Nanobody designs against the putative pre-16S rRNA nuclease of Buchnera aphidicola

Target sequence: MLILSFDFGTKNIGAAIGQNITYTAHALNSIKVIKGIPDWKKISYLIKYWMPKLIIVGYPLHMDGSKQKMTQKTIIFSKLLKKKYHIDVQLHDERLTTIEAKSILYTNGGYKKLKKKNIDSLSAALILESWFQKTKFKKI

Starting nanobody, numbered sequentially along the chain: QVQLQESGGGLVQPGGSLRLSCAASGDISRFNLMGWYRQSPGKQRELVATINNLGNTKHVYSVKGRFTISRENAKNAWYLQMNSLKPEDTGVYYCHAQDKSYRDSWGQGTQVTVSS

Co-folded model of the target and the binder:
């Protein structure tokens, strides 16, 4: 099953695609946000191309669990995705699992080859790999 | 249940070329996405390239310009042309397809070894 992930930002949205059978994610090109408006044509193209069964959106919080300014904008973005495309959307807490995913990335070197080209989408791939780790442990 | 079978793997020197084939047991027009994954030693199975039912392709950055995915509907097959092969391309290559009901089909894998 293919799963699409987003890391929402006010200037750019990171994107990644993953396979829940392999527990691997691949960073995609980022999506521009102009004056607070995402490039919905690009998002629609990704949905049509990949036909994901599920969308994961990173849930940005401060390390103490308090909401960031971006938290509410991310919730709004997630609700728009579900409304526009009728695909299940899950918010994934990226605080501790993002740190773990970044540690895995640095150790394995897997995303460093994409670092210069798709830095914004690297975080979307980390979010999705973090989500896979949670699902993998639950399945066992 | 559609069955997928890879062929065309083998041993090749750095800078060499291989062509992988994925043969499907049924009409590939039922798939909305076809692709290739690879598993390097000690790593998980990772995406390499995809082609959709409209012929649009995507390649991961590490293989862009070296690998080309293609398909032949008449032969119920898709291919991975691998040029300028490097030792880091060594691994087991799996073909994959997703149908319009979100069902995944996987091949058994073919070994590609790039070494001097």
């Amino acid at each position: 099953m293919l799963i699409l992930s987003f890391d929402f930002g006010t200037k750019n949205i990171g994107a990644a695609i993953g396979q829940n059978i392999t527990y691997t994610a691949h960073a995609l090109n980022s999506i521009k946000v102009i004056k607070g408006i995402p490039d919905w044509k690009k998002i629609s193209y990704l949905i049509k191309y990949w036909m994901p069964k599920l969308i994961i959106v990173g849930y940005p919080l401060h390390m103490d669990g308090s909401k960031q300014k971006m938290t509410q904008k991310t919730i709004i973005f997630s609700k728009l995705l579900k409304k526009k495309y009728h695909i299940d959307v899950q918010l994934h807490d990226e605080r501790l699992t993002t740190i773990e995913a970044k540690s895995i990335l640095y150790t394995n070197g897997g995303y460093k080859k994409l670092k210069k080209k798709n830095i914004d989408s690297l975080s979307a791939a980390l979010i999705l790999e973090s989500w896979f780790q949670k699902t993998k442990f639950k399945k066992i | 249940q559609v069955q997928l079978q890879e062929s065309g793997g083998g041993l090749v020197q750095p800078g060499g070329s291989l062509r992988l084939s994925c043969a499907a047991s049924g009409d590939i027009s039922r798939f909305n996405l076809m692709g290739w994954y690879r598993q390097s030693p000690g790593k998980q199975r990772e995406l390499v390239a995809t082609i959709n039912n409209l012929g649009n392709t995507k390649h991961v950055y590490s293989v862009k310009g070296r690998f080309t995915i293609s398909r032949e509907n008449a032969k119920n097959a898709w291919y991975l042309q691998m040029n300028s092969l490097k030792p880091e391309d060594t691994g087991v290559y799996y073909c994959h397809a997703q149908d319009k009901s979100y069902r995944d089909s996987w091949g058994q894998g073919t070994q590609v070894t790039v070494s001097s």

Every structure and binding outcome described here was predicted by computation rather than measured.

Design 1. Q98->F changed a binder CDR3 glutamine that only grazed target L2, W50 and M51. Once it was introduced, the predicted interaction weakened greatly. No reliable binding pose emerged, possibly because a rigid ring was too bulky for this spot. The starting design was kept.

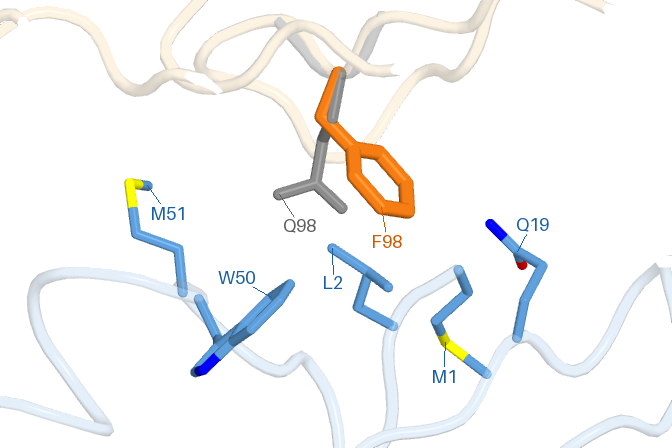
Q98->F overlaid on the earlier pose near target M1, L2, Q19, W50 and M51, with the old side chain gray, the new one orange and target residues blue. These views use one predicted model apiece and draw its polar contacts as dashes; the discussion ignores those that don't recur across predictions.

Design 2. T50->L replaced a binder CDR2 threonine that hydrogen-bonded to target Y49, including through backbone, and lay against Y49 and W50. The variant performed far worse in prediction than the starting design and could not be placed with confidence. Leucine is larger and has no hydroxyl, so it probably both crowded the site and gave up a hydrogen bond.

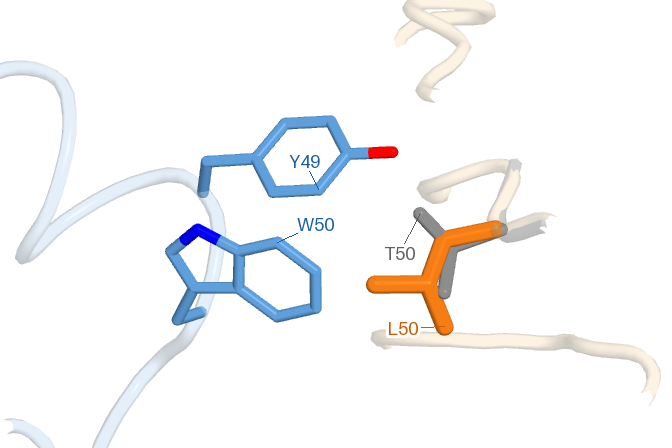
T50->L overlaid on the earlier pose beside target Y49 and W50.

Design 3. N32->R lengthened a binder CDR1 residue that rested on target M51. What followed was looser predicted binding. Arginine kept the M51 contact and added hydrogen bonds to the backbone of target Y49 and W50. These may not have repaid the cost of confining a long, charged side chain.

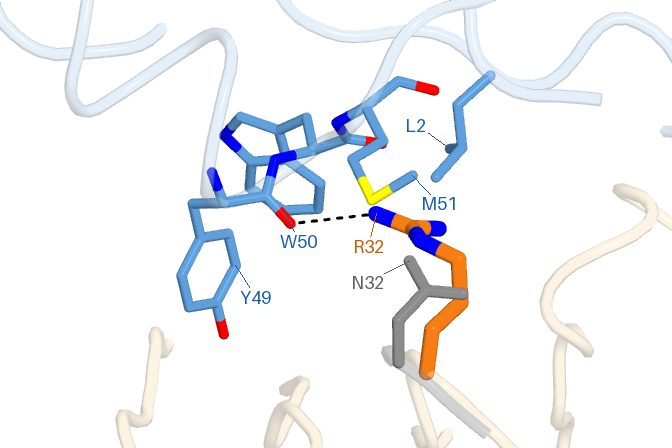
N32->R with target L2, Y49, W50 and M51.

Design 4. Y102->I changed a binder CDR3 tyrosine that lay across the target loop of M51, P52 and K53. With isoleucine in place, the modelled interaction weakened. Only K53 stayed in contact, although binder Y37 newly met target Q19. The shorter, branched side chain apparently could not cover the loop as the flat ring had.

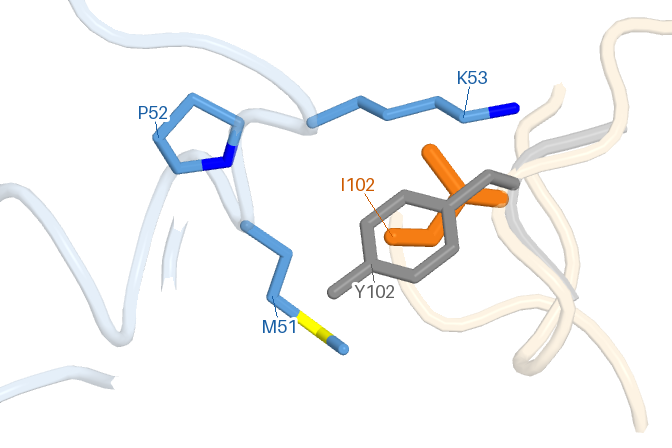
Y102->I with target M51, P52 and K53.

Design 5. N56->P replaced a binder CDR2 asparagine at the fringe of target Y49. This variant was predicted to perform far worse than the starting design, and its pose was uncertain. Proline restricts the backbone and removes its amide hydrogen, which may have distorted the loop facing Y49.

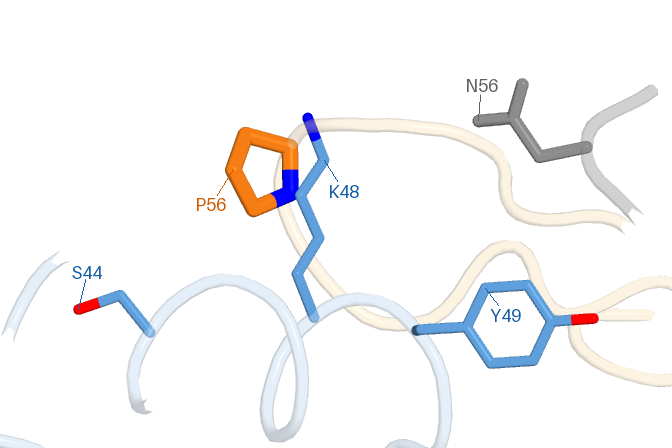
N56->P overlaid on the earlier pose near target S44, K48 and Y49.

Design 6. D104->K reversed the charge of a binder CDR3 aspartate that hydrogen-bonded to target Q19 and the M1 backbone and touched I21. The result was much looser predicted binding, with no dependable pose. Lysine's side chain cannot accept hydrogen bonds, so it was probably a poor partner for the groups that held the carboxylate.

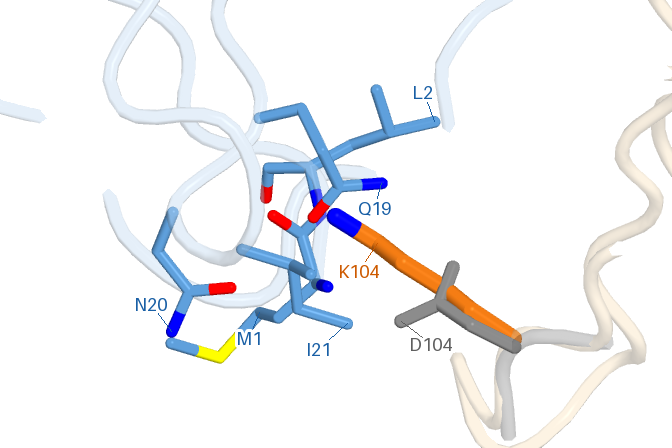
D104->K overlaid on the earlier pose near target M1, L2, Q19, N20 and I21.

Design 7. Y102->E put an acid in place of the binder ring covering target M51, P52 and K53. After this edit, the computed interaction weakened sharply, and no trustworthy pose was found. Any attraction to K53 seemed unable to replace the ring's broad contact with a partly nonpolar surface.

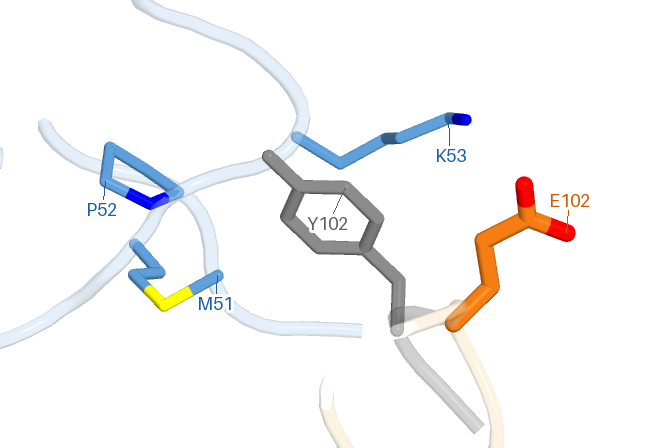
Y102->E overlaid on the earlier pose beside target M51, P52 and K53.

Design 8. H96->T shortened a binder histidine at the base of CDR3 that had only marginal contact with target Q19. The variant fared far worse in prediction than the starting design and lacked a credible pose. So faint a contact did not explain the loss; the histidine may have supported CDR3 itself.

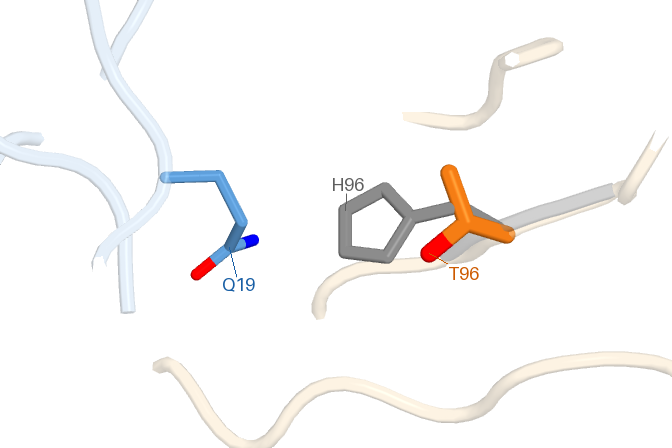
H96->T overlaid on the earlier pose near target Q19.

Design 9. D104->N swapped the binder aspartate contacting target M1, Q19 and I21 for its neutral counterpart. Much looser binding was predicted, and the nanobody had no well-defined placement. Since asparagine is nearly the same shape, this result and design 6 together suggested a need for the negative charge or for both accepting oxygens.

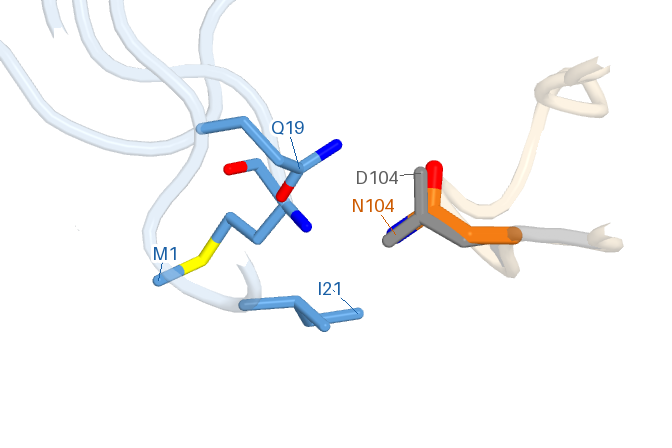
D104->N overlaid on the earlier pose near target M1, Q19 and I21.

Design 10. Q98->M gave a nonpolar side chain of similar length to the binder position skirting target L2, W50 and M51. Once it was in place, the predicted interaction weakened markedly. Methionine settled against L2, and the binding pose shifted. Like phenylalanine, it lacks glutamine's amide, which suggested that polarity mattered here beyond size.

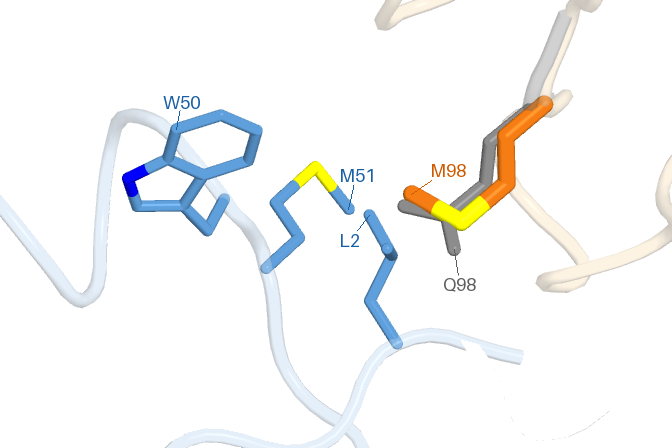
Q98->M with target L2, W50 and M51.

Design 11. L33->M changed a binder CDR1 leucine nestled against the target's helical residues Y49 and W50. The modelled variant performed far worse than the starting design. Methionine touched the same residues, so the contacts offered no explanation. Leucine's compact, branched shape may simply have fitted better.

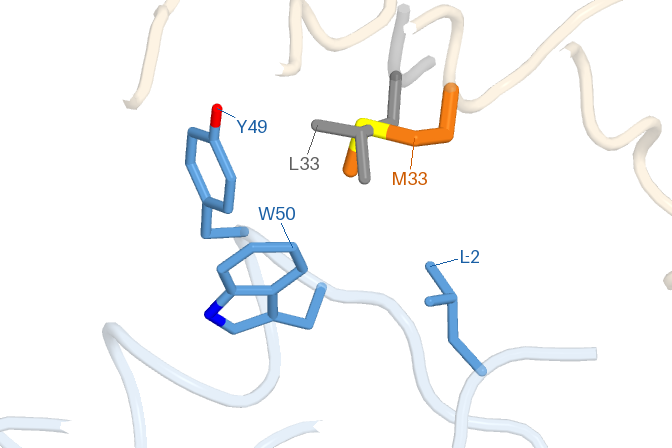
L33->M with target L2, Y49 and W50.

Design 12. T57->P replaced a binder CDR2 threonine that brushed target Y49. What followed was tighter predicted binding. Proline itself still hardly reached Y49, but neighboring binder N56 gained a backbone hydrogen bond to it. The proline probably held the loop in a shape suited to that bond. This became the best design so far, and the edit was carried forward.

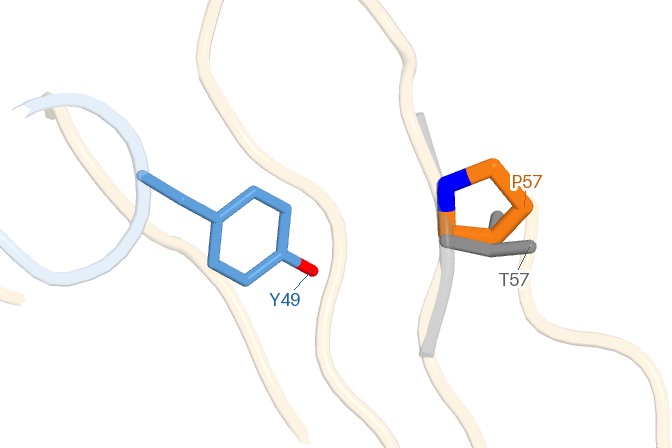
T57->P beside target Y49.

Design 13. K100->S shortened a binder CDR3 lysine that had no lasting contact with the target. With this edit, the computed interaction weakened relative to design 12. Serine made no lasting contact either, which left the loss unexplained by the interface.

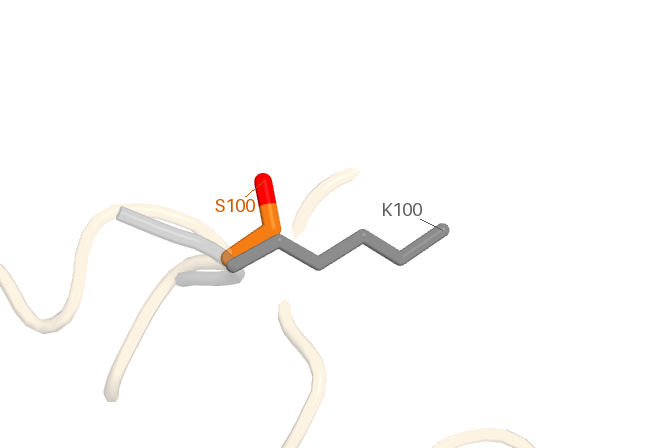
K100->S, with no target residue close enough to be drawn.

Design 14. Y102->W enlarged the binder ring that, in design 12, rested on target P52 and K53. The variant was predicted to perform far worse than the best design so far. Tryptophan hydrogen-bonded to the M51 backbone and kept K53 but lost P52. Isoleucine had also lost P52, suggesting that tyrosine's particular shape mattered more than bulk or aromaticity alone.

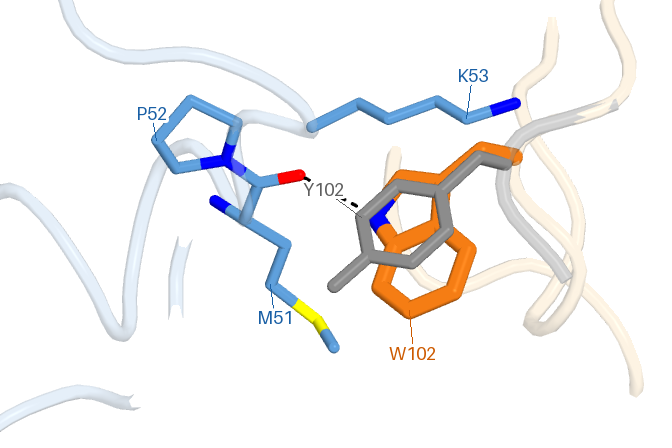
Y102->W with target M51, P52 and K53.

Design 15. L33->F put a ring in place of the binder leucine lying against target Y49 and W50. Predicted binding became much looser than in design 12, and no convincing pose remained. The space beside those aromatic residues was probably too closely fitted to leucine to take phenylalanine.

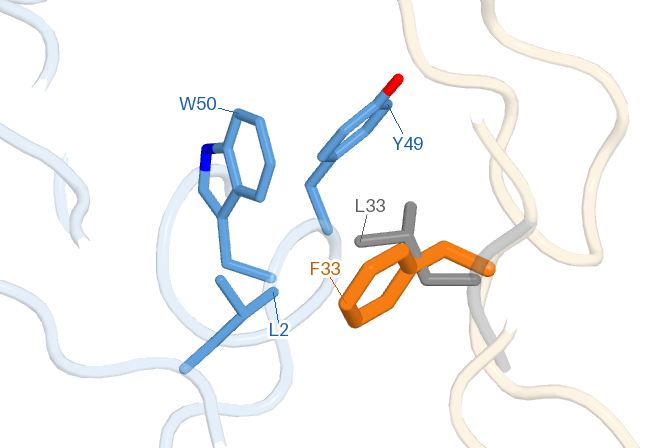
L33->F with target L2, Y49 and W50.

Design 16. K58->Y changed a binder CDR2 lysine that ran along target Y45, Y49 and W50 and made a backbone hydrogen bond to Y49. Once it was introduced, the predicted interaction strengthened. Tyrosine gave up Y45 but kept the other contacts, while also touching target H26 and L28 and hydrogen-bonding to H26. A ring with a polar tip likely suited this largely aromatic patch better than a flexible, charged chain. This became the best design so far, carrying both T57->P and K58->Y.

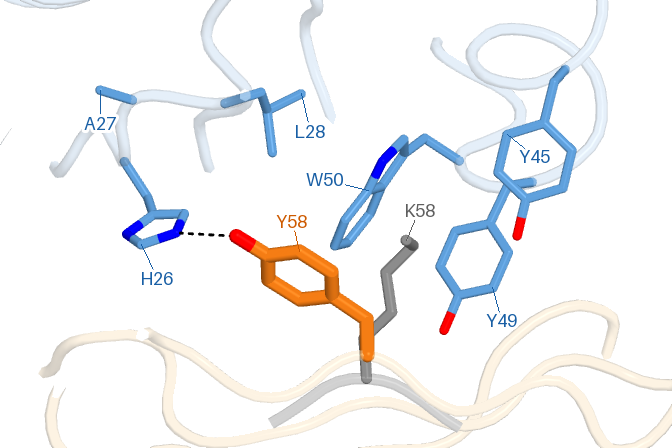
K58->Y with target H26, A27, L28, Y45, Y49 and W50.

Design 17. K100->A trimmed the binder CDR3 lysine, which in design 16 just reached target M51. In prediction, the variant performed about on par with the best design so far, and it was not adopted. Alanine made no persistent target contact. The lysine thus seemed dispensable in this background, although serine had been unfavorable in the earlier one.

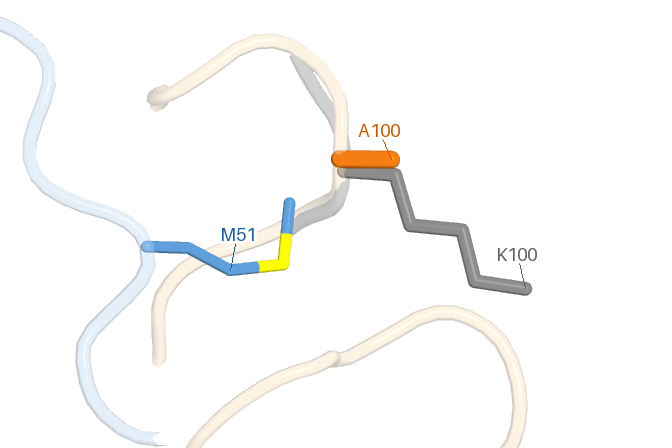
K100->A near target M51.

Design 18. L33->F again replaced the binder leucine against target Y49 and W50, this time in design 16. The outcome was much looser predicted binding. Phenylalanine left both residues for target L2. Binder Q98 lost the contact with L2 and the hydrogen bonds to the L2 and M51 backbones that it had in design 16. The ring apparently did not fit leucine's place and intruded on the glutamine's.

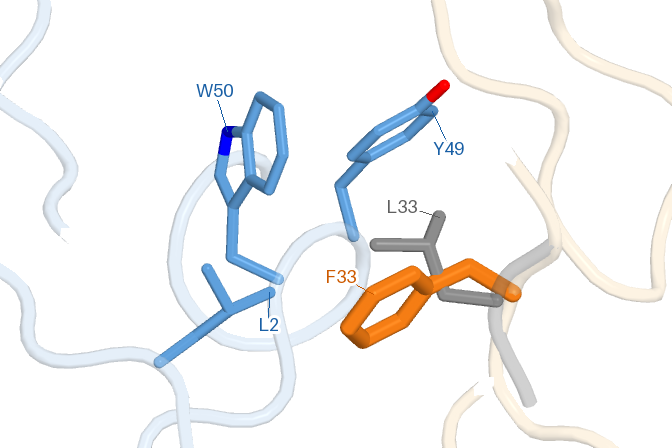
L33->F with target L2, Y49 and W50.

Design 16, with T57->P + K58->Y, was the best overall. It was predicted to bind better than the starting design, and its interface was modelled with confidence.

Final sequence: QVQLQESGGGLVQPGGSLRLSCAASGDISRFNLMGWYRQSPGKQRELVATINNLGNPYHVYSVKGRFTISRENAKNAWYLQMNSLKPEDTGVYYCHAQDKSYRDSWGQGTQVTVSS

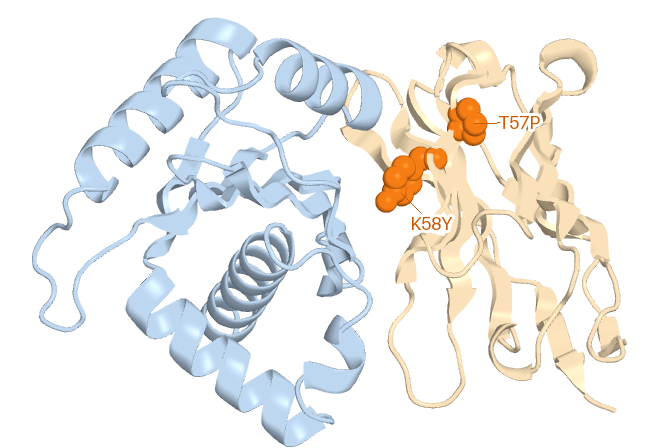
The final complex, with the target pale blue, the binder pale orange and the side chains that differ from the start as orange spheres.

Overall, the predictions favored a binder fitted closely around target Y49 and W50. That meant a compact leucine at binder position 33, a small, hydrogen-bonding threonine at 50, and a tyrosine at 58 that extended the contact to target H26 and L28. Proline was favored at binder position 57, where it seemed to help N56 bond to Y49, but was disfavored at 56 itself.

Along the target's M51 to K53 loop, the predictions preferred a short asparagine at binder position 32 and tyrosine at 102. Near the start of the target chain they favored polar partners: binder Q98 for the L2 and M51 backbones, and acidic D104 for M1 and Q19. Binder framework residues Q44, R45, L47, V60 and W106 completed the interface around target Q19, T22, T24 and H26, and binder K43 sat near the like-charged target K113, but none of these was varied.

The predictions argued against longer or bulkier side chains at binder positions 32, 33 and 50, nonpolar ones at 98, loss of the acid at 104, and each replacement tried for H96 and Y102. An added hydrogen bond did not by itself improve predicted binding. The favored edits kept the hold on Y49 and W50 and built on it.